Side-chain replacements in a minibinder against a Pseudomonas lysozyme inhibitor

The binder covers a patch of strands and adjoining loops where leucine and tyrosine side chains lie among acidic and basic ones. This surface belongs to the target, a C-type lysozyme inhibitor domain-containing protein from Pseudomonas.

Target sequence: MNRYKGAAALLGLFMLAGCAGKDYADSQEWNRWVCDSQAEVFWRYADSTHEKVDVRMGGSDIVHRLSQEPAGSGVLYSDGTLSLHTKGEEGLIYRTANDDLLGRGCKAP

Starting binder, 79 residues: GPPRPLSDFEKEWVLQRFPKKLRPEAERALAEGPEALARYVRGILRERRARFPERQAERILRFLEDPAERYLRRVARAQ

In silico complex, binder last:
Amino acid sequence: MNRYKGAAALLGLFMLAGCAGKDYADSQEWNRWVCDSQAEVFWRYADSTHEKVDVRMGGSDIVHRLSQEPAGSGVLYSDGTLSLHTKGEEGLIYRTANDDLLGRGCKAP
Amino acid sequence: GPPRPLSDFEKEWVLQRFPKKLRPEAERALAEGPEALARYVRGILRERRARFPERQAERILRFLEDPAERYLRRVARAQ
Repeated sequence: MNRYKGAAALLGLFMLAGCAGKDYADSQEWNRWVCDSQAEVFWRYADSTHEKVDVRMGGSDIVHRLSQEPAGSGVLYSDGTLSLHTKGEEGLIYRTANDDLLGRGCKAP
Repeated sequence: GPPRPLSDFEKEWVLQRFPKKLRPEAERALAEGPEALARYVRGILRERRARFPERQAERILRFLEDPAERYLRRVARAQ
């Protein structure tokens, strides 16, 4: 007599899986920037308000989602590990905690 | 070859890597060019009584150096 309880549990799990499938960034093309060191930086907006960006270094398939943080000039995106700081048409990319430079003079070719 | 000139944005960024007490001196050195700023930082390292962390000074020097020379040095070190 308890067959209905199993169906409800399966429907709940199915609903959760469906909600996790869509991401604004998936419809966005990657912008490719090249730094003075020839490092490649691929980035795209991750939301419609441009508060977040996806960033991937060339040669890696790891995507970091960075959020805006306060900055004196330009726009600083960070996830606490990787920082992308842009102003106008150029950017700097570095490891956040120690300012370990990954690239400077980063811009569209 | 010589380091490329820094953009205004890059000048702002690198100066903020210095302790606030050192920024006026660093700014004066940078006004003479990135090579002068590099000499200023190397002078601090030679004092052996670091006015800021040695690792941060080395990162500033890497920021200022010619990217082509930095790449070649990394390749040589890996061999």

At the outset, the binder's first helix lays Phe9 and Trp13 against the strands around target Leu92, while its fourth helix contributes Arg59, Phe63 and Pro67. Each variant is built on the running best, initially this design. All structures and binding effects here are computed, not measured.

1. Next to the running best, the Phe9Glu variant is predicted to bind the target far worse. In the first helix, Phe9 rests against target His85, Thr86, Lys87, Glu90, Gly91 and Leu92. With glutamate there, no reliable bound arrangement emerges. Losing the ring and bringing a negative charge near target Glu90 probably both hurt, and Phe9 stays.

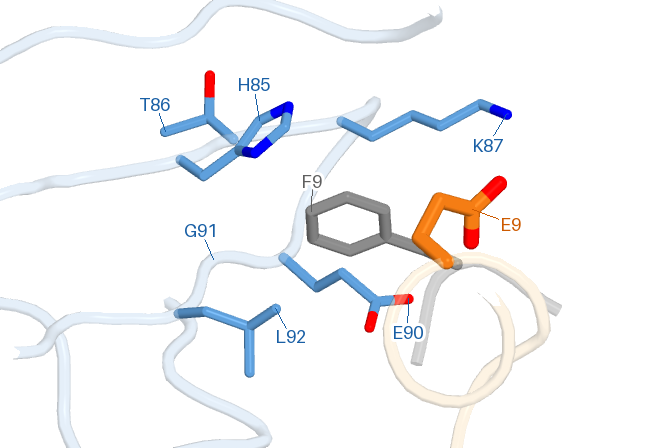
Phe9Glu overlaid on the earlier pose, with the old side chain gray, the new one orange, and target residues including His85, Lys87 and Glu90 blue. Only one of the repeated predictions is pictured each time, with dashes for its possible hydrogen bonds; a bond that most other predictions lack is treated as absent in the text.

2. With Pro67Phe + Tyr71Phe in place, the binder is predicted to hold the target more tightly. Both sites lie in the fourth helix. Pro67 lies against target Asp36 and Ser37, whereas Phe67 meets Asp99, and Phe71 reaches target Leu101 where the tyrosine has no lasting contact. The binder shifts: its Trp13 gains target Leu101, its Pro5 backbone hydrogen-bonds to target Arg104, and its Phe63 trades target Leu92 for Asn98. Better burial of Leu101 may explain the gain, though neither replacement can be credited alone. This variant becomes the running best.

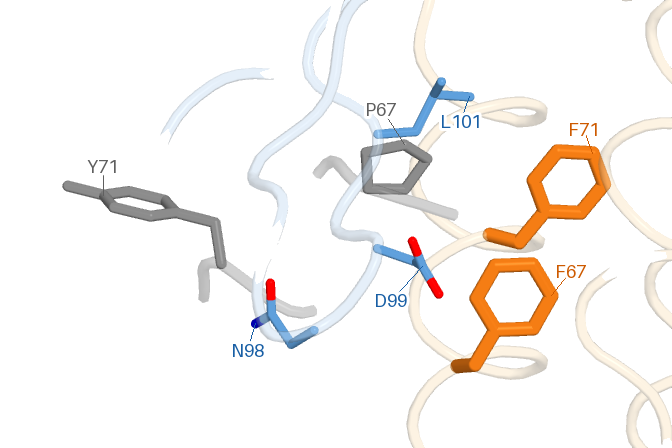
Pro67Phe + Tyr71Phe near target Asn98, Asp99 and Leu101, with the old binder overlaid on the new pose.

3. What Glu10Trp produces is much weaker predicted binding. Glu10, in the first helix, touches target Leu92, forms a salt bridge with Arg104 and hydrogen-bonds to the Gly105 backbone. The variant cannot be placed with confidence, plausibly because a bulky neutral ring cannot replace the charge pairing. Glu10 is kept.

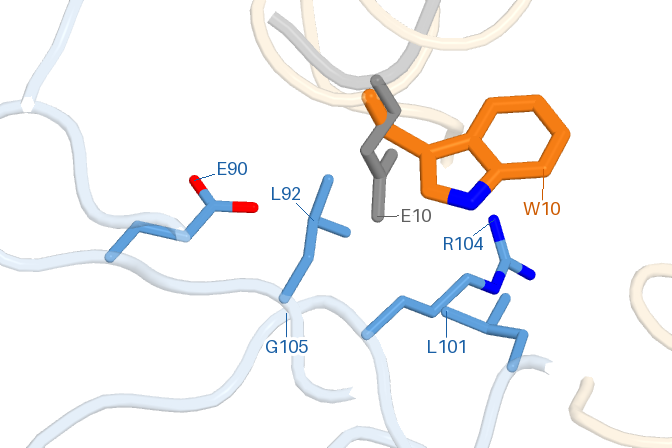
Glu10Trp beside target Glu90, Leu92 and Arg104.

4. Here's my read on Phe9Asn: a large loss in predicted affinity. The ring's contacts, from target His85 to Leu92, give way to an uncertain binding mode. Asparagine is uncharged, which suggests that losing the broad nonpolar surface is damaging even without charge repulsion. The variant is dropped.

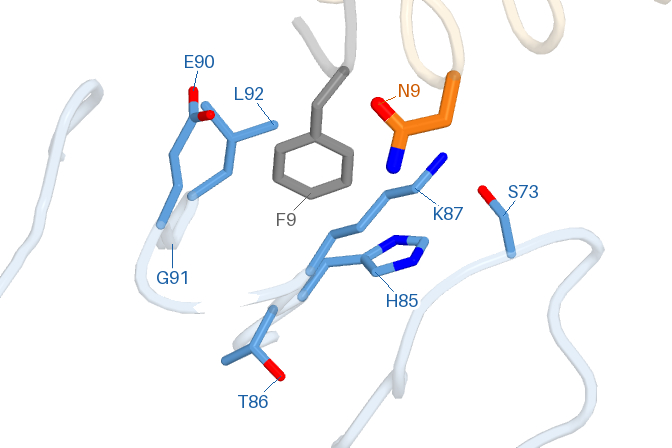
Phe9Asn overlaid on the earlier pose, among target His85, Lys87 and Leu92.

5. Applied to the running best, Glu12Leu is predicted to be roughly binding-neutral. Glu12, in the first helix, has a hydrogen bond to target Ser73 and a salt bridge to Lys87, while leucine only grazes Ser73. Those polar links seem dispensable, at least when leucine takes their place. With nothing gained, Glu12 remains.

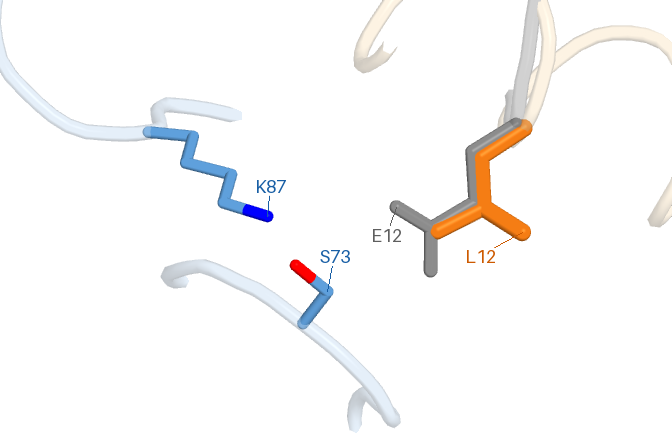
Glu12Leu next to target Ser73 and Lys87.

6. Compared with the running best, the Arg59Glu variant is expected to bind better. Arg59 touches target Asn98 in the starting design, but by now neither it nor glutamate makes a steady contact. Binder Phe63 does gain packing against target Asp99. The effect looks indirect, perhaps through reduced repulsion within the arginine-rich fourth helix. Glu59 is carried forward.

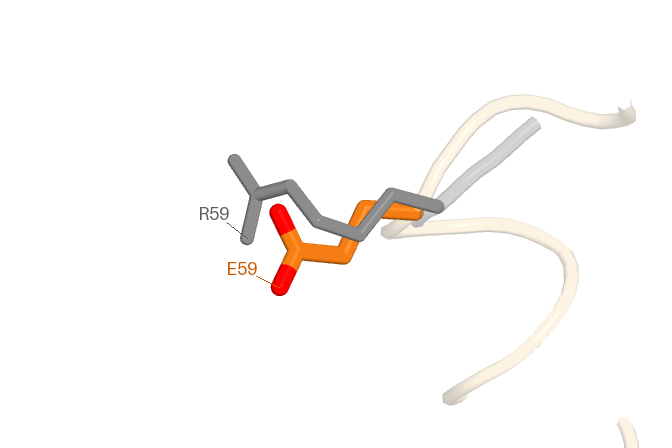
Arg59Glu, with no target residue near enough to draw.

7. Once Val75Leu is introduced, the modelled binder holds the target more loosely. Both side chains lean on target Arg104 from the fourth helix, so the contacts do not explain the difference. The longer leucine may simply fit less well. Val75 is retained.

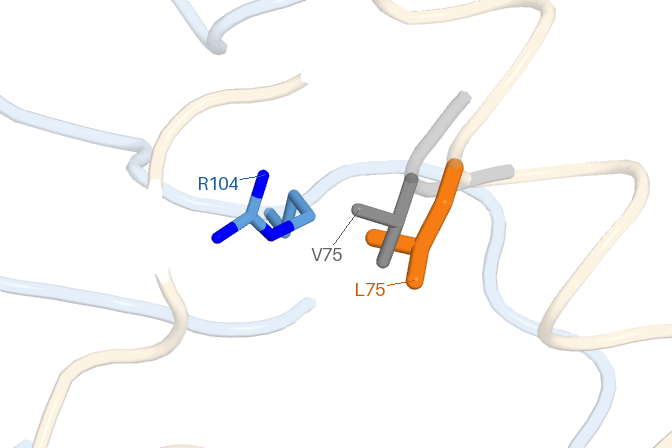
Val75Leu beside target Arg104.

8. What Pro34Asp + Leu37Phe produces is weaker computed binding. These third-helix positions have no stable target contact before or after. Elsewhere, binder Phe63 leaves target Asn98 and Asp99, while new contacts include a hydrogen bond from binder Arg17 to target Tyr94. Altered packing inside the binder may be responsible, and added contacts evidently do not guarantee improvement. Neither replacement is kept.

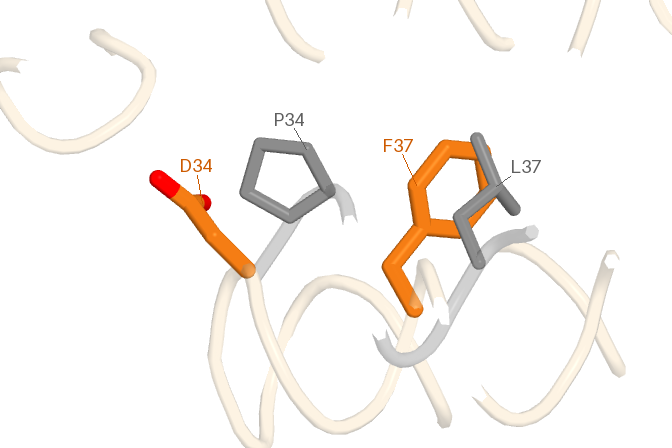
Pro34Asp + Leu37Phe, with the old binder overlaid on the new pose and no target residue nearby.

9. My read on Gln56Leu is a probable loss in affinity, going by the prediction. Neither side chain engages the target from this binder loop, so the contacts offer no explanation. Gln56 stays.

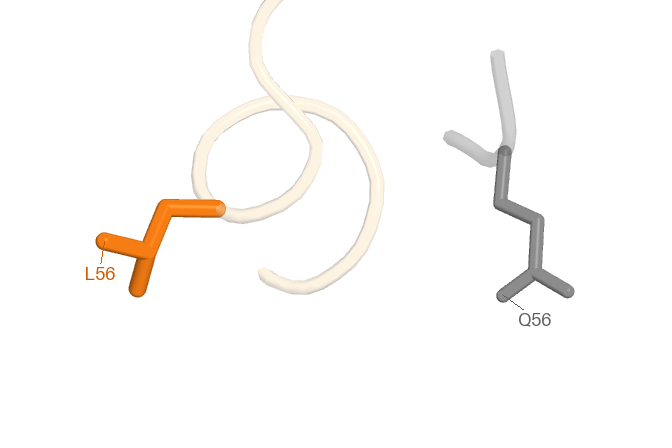
Gln56Leu, with the old binder overlaid on the new pose and no target residue in range.

10. Applied to the running best, Glu10Ile strongly disfavors modelled binding. Glutamate both lies against target Arg104 and pairs with its charge, whereas isoleucine leaves the complex poorly defined. Since this smaller hydrophobic residue fares as tryptophan does, the missing carboxylate is a likelier cause than bulk alone. The running best stands.

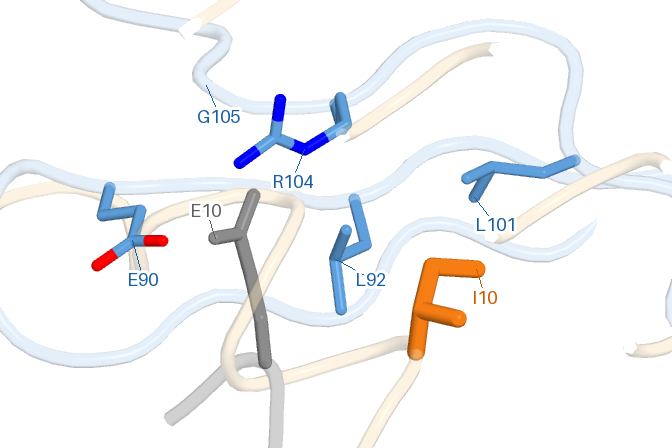
Glu10Ile overlaid on the earlier pose, near target Glu90, Leu92 and Arg104.

11. Next to the running best, the Trp13Leu variant is computed to bind far worse. From the first helix, tryptophan spans target Leu92, Tyr94, Asp99 and Leu101, while leucine reaches only His85 and Leu92. Binder Arg17 also stops packing against target Asp99. Hydrophobicity alone seems insufficient where the indole's breadth covers so much surface. Trp13 is retained.

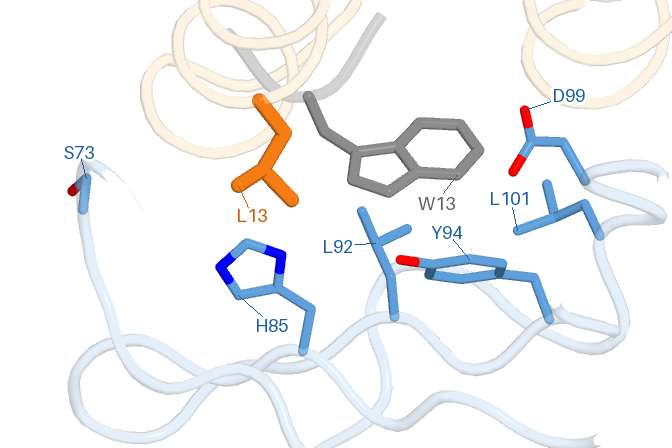
Trp13Leu among target His85, Leu92, Tyr94, Asp99 and Leu101.

12. With Phe18Gln + Ile60Asp in place, the binder is expected to bind much more loosely. Neither the loop position 18 nor the fourth-helix position 60 steadily touches the target in either form. Even so, binder Phe63 loses target Asp99, and binder Arg70 loses a hydrogen bond to the backbone of target Asn98. Making these hydrophobic residues polar may loosen the binder's core, though their shares cannot be separated. Both replacements are discarded.

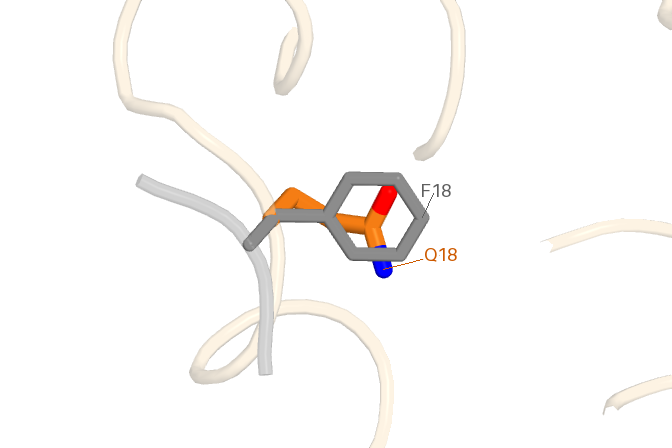
Phe18Gln, with no target residue close enough to show.

13. What Ser7Asn + Glu10Ala produces is far weaker predicted binding. Ser7, in the loop before the first helix, hydrogen-bonds to target Glu90, and Glu10 pairs with target Arg104. The variant finds no dependable placement. That fits the other replacements of Glu10, but Asn7 may also contribute. The pair is set aside.

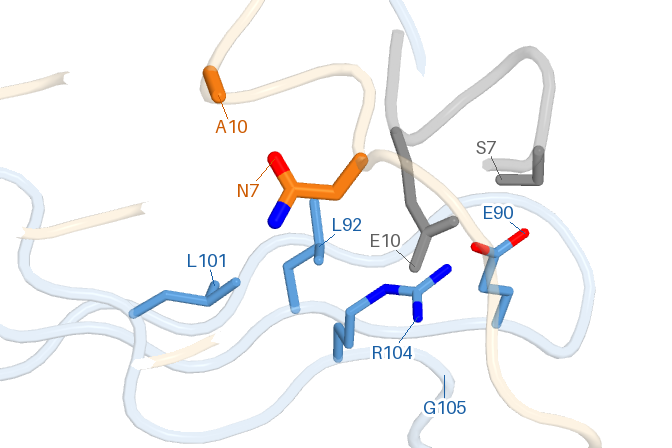
Ser7Asn + Glu10Ala overlaid on the earlier pose, near target Glu90 and Arg104.

14. Here's my read on Glu12Gln: an expected loss in affinity. Glutamine keeps neither the hydrogen bond to target Ser73 nor the salt bridge to Lys87. Leucine gives those up too without a clear penalty, so their loss is unlikely to be the whole explanation. Perhaps leucine compensates through its helix preference or nonpolar surface. Glu12 stays.

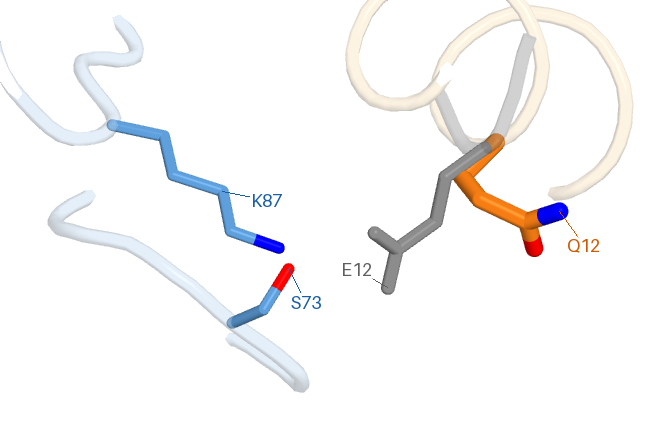
Glu12Gln beside target Ser73 and Lys87.

15. Applied to the running best, Ser7Thr + Glu59Met is predicted to disfavor binding. Threonine preserves the hydrogen bond to target Glu90 and adds packing there, while position 59 still lacks a steady partner. Binder Phe63 loses the contact with target Asp99 that arrived with Glu59. This hints at a role for position 59 without clearing threonine. Neither is adopted.

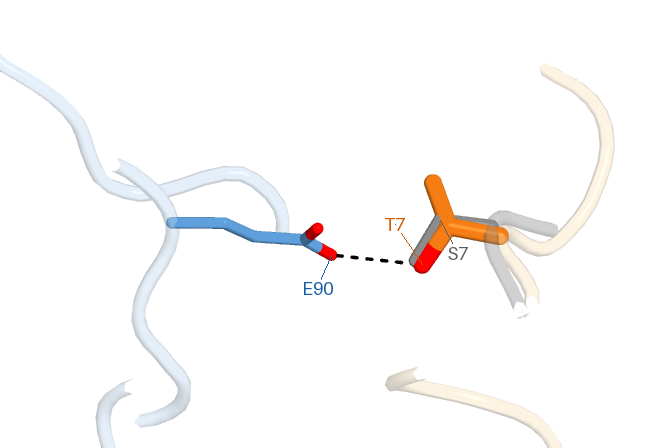
Ser7Thr next to target Glu90.

16. Beside the running best, the Arg4Ser + Leu6Asp variant is modelled to bind far worse. In the binder's opening loop, Arg4 forms a salt bridge with target Asp36 and a backbone hydrogen bond to target Arg104, which Leu6 just brushes. The variant's position on the target is unresolved. Removing a positive charge and adding a negative one may suit the region around Asp36 poorly, but either replacement could dominate. The loop is left as it was.

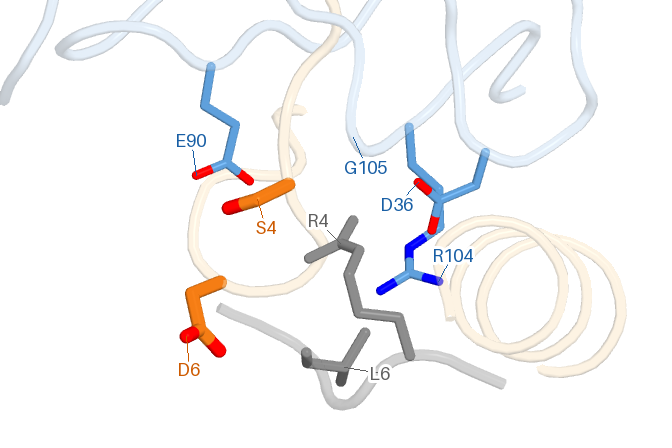
Arg4Ser + Leu6Asp overlaid on the earlier pose, near target Asp36, Glu90 and Arg104.

17. Once Phe9Ile is introduced, the binder's predicted grip is much looser. Isoleucine still meets target His85, Lys87, Gly91 and Leu92, but misses Thr86 and Glu90. Target Lys87 switches its salt bridge from binder Glu12 to Asp8, and binder Phe63 leaves target Asn98 and Asp99. A branched aliphatic group appears to be a poor substitute for the flat ring, so Phe9 remains.

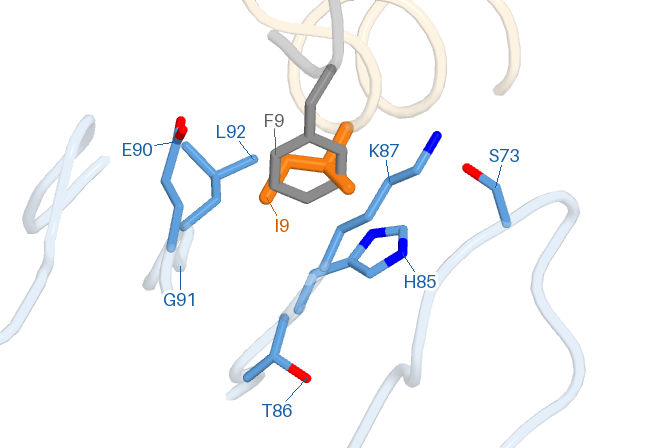
Phe9Ile among target His85, Thr86, Lys87, Glu90 and Leu92.

18. What Phe9Arg + Gln79Arg produces is much weaker computed binding. Phe9 is closely seated on the target's strands, whereas the binder's terminal Gln79 only skims target Asp36. With both arginines, no trustworthy complex emerges. The other Phe9 variants make that site the likelier cause, although Gln79Arg is not tested alone. Neither is carried forward.

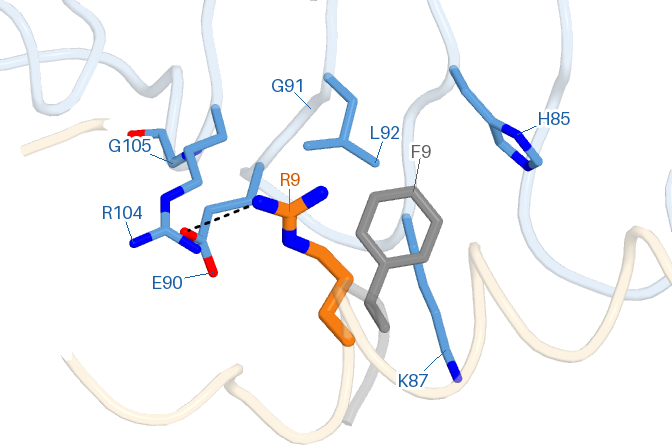
Phe9Arg near target His85, Lys87, Glu90 and Leu92.

The best design overall carries Arg59Glu + Pro67Phe + Tyr71Phe, from variants 2 and 6. It is predicted to bind far better than the starting design, and its interface is modelled with confidence.

Final binder: GPPRPLSDFEKEWVLQRFPKKLRPEAERALAEGPEALARYVRGILRERRARFPERQAEEILRFLEDFAERFLRRVARAQ

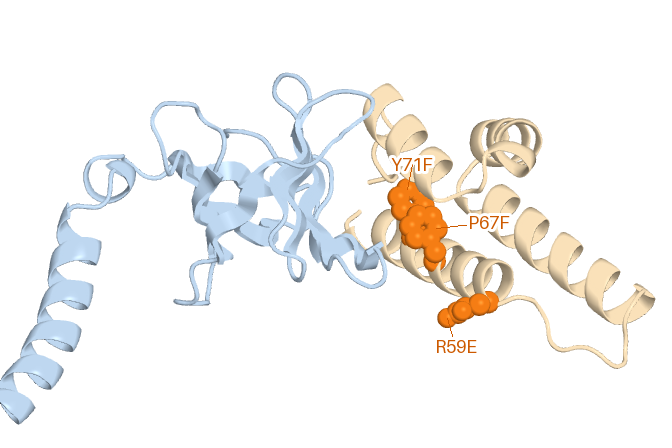
The whole final complex, with the target pale blue, the binder pale orange and the side chains that differ from the start as orange spheres.

For this target, the predictions favor a first helix with broad aromatic side chains: Phe9 against the target surface from His85 to Leu92, and Trp13 across Leu92, Tyr94, Asp99 and Leu101. They also favor glutamate at binder position 10, paired with target Arg104, despite the nearby negative charge of Glu90. Around these anchors, binder Arg4, Ser7 and Arg17 meet target Asp36, Glu90 and Asp99, respectively. Binder position 12 accepts glutamate or leucine better than glutamine.

In the fourth helix, the preferred combination is phenylalanine at both 67 and 71, facing target Asp99 and Leu101, with glutamate at 59 and the compact valine at 75. Binder Arg70 and Arg74 form salt bridges with target Asp100, though no variant tests them.

The predictions argue against shrinking the first helix's aromatic residues, making Phe9 polar, removing the acid at position 10, or combining Arg4Ser with Leu6Asp. They also counsel care away from the interface, where replacing hydrophobic binder residues with polar ones can cost much of the expected affinity.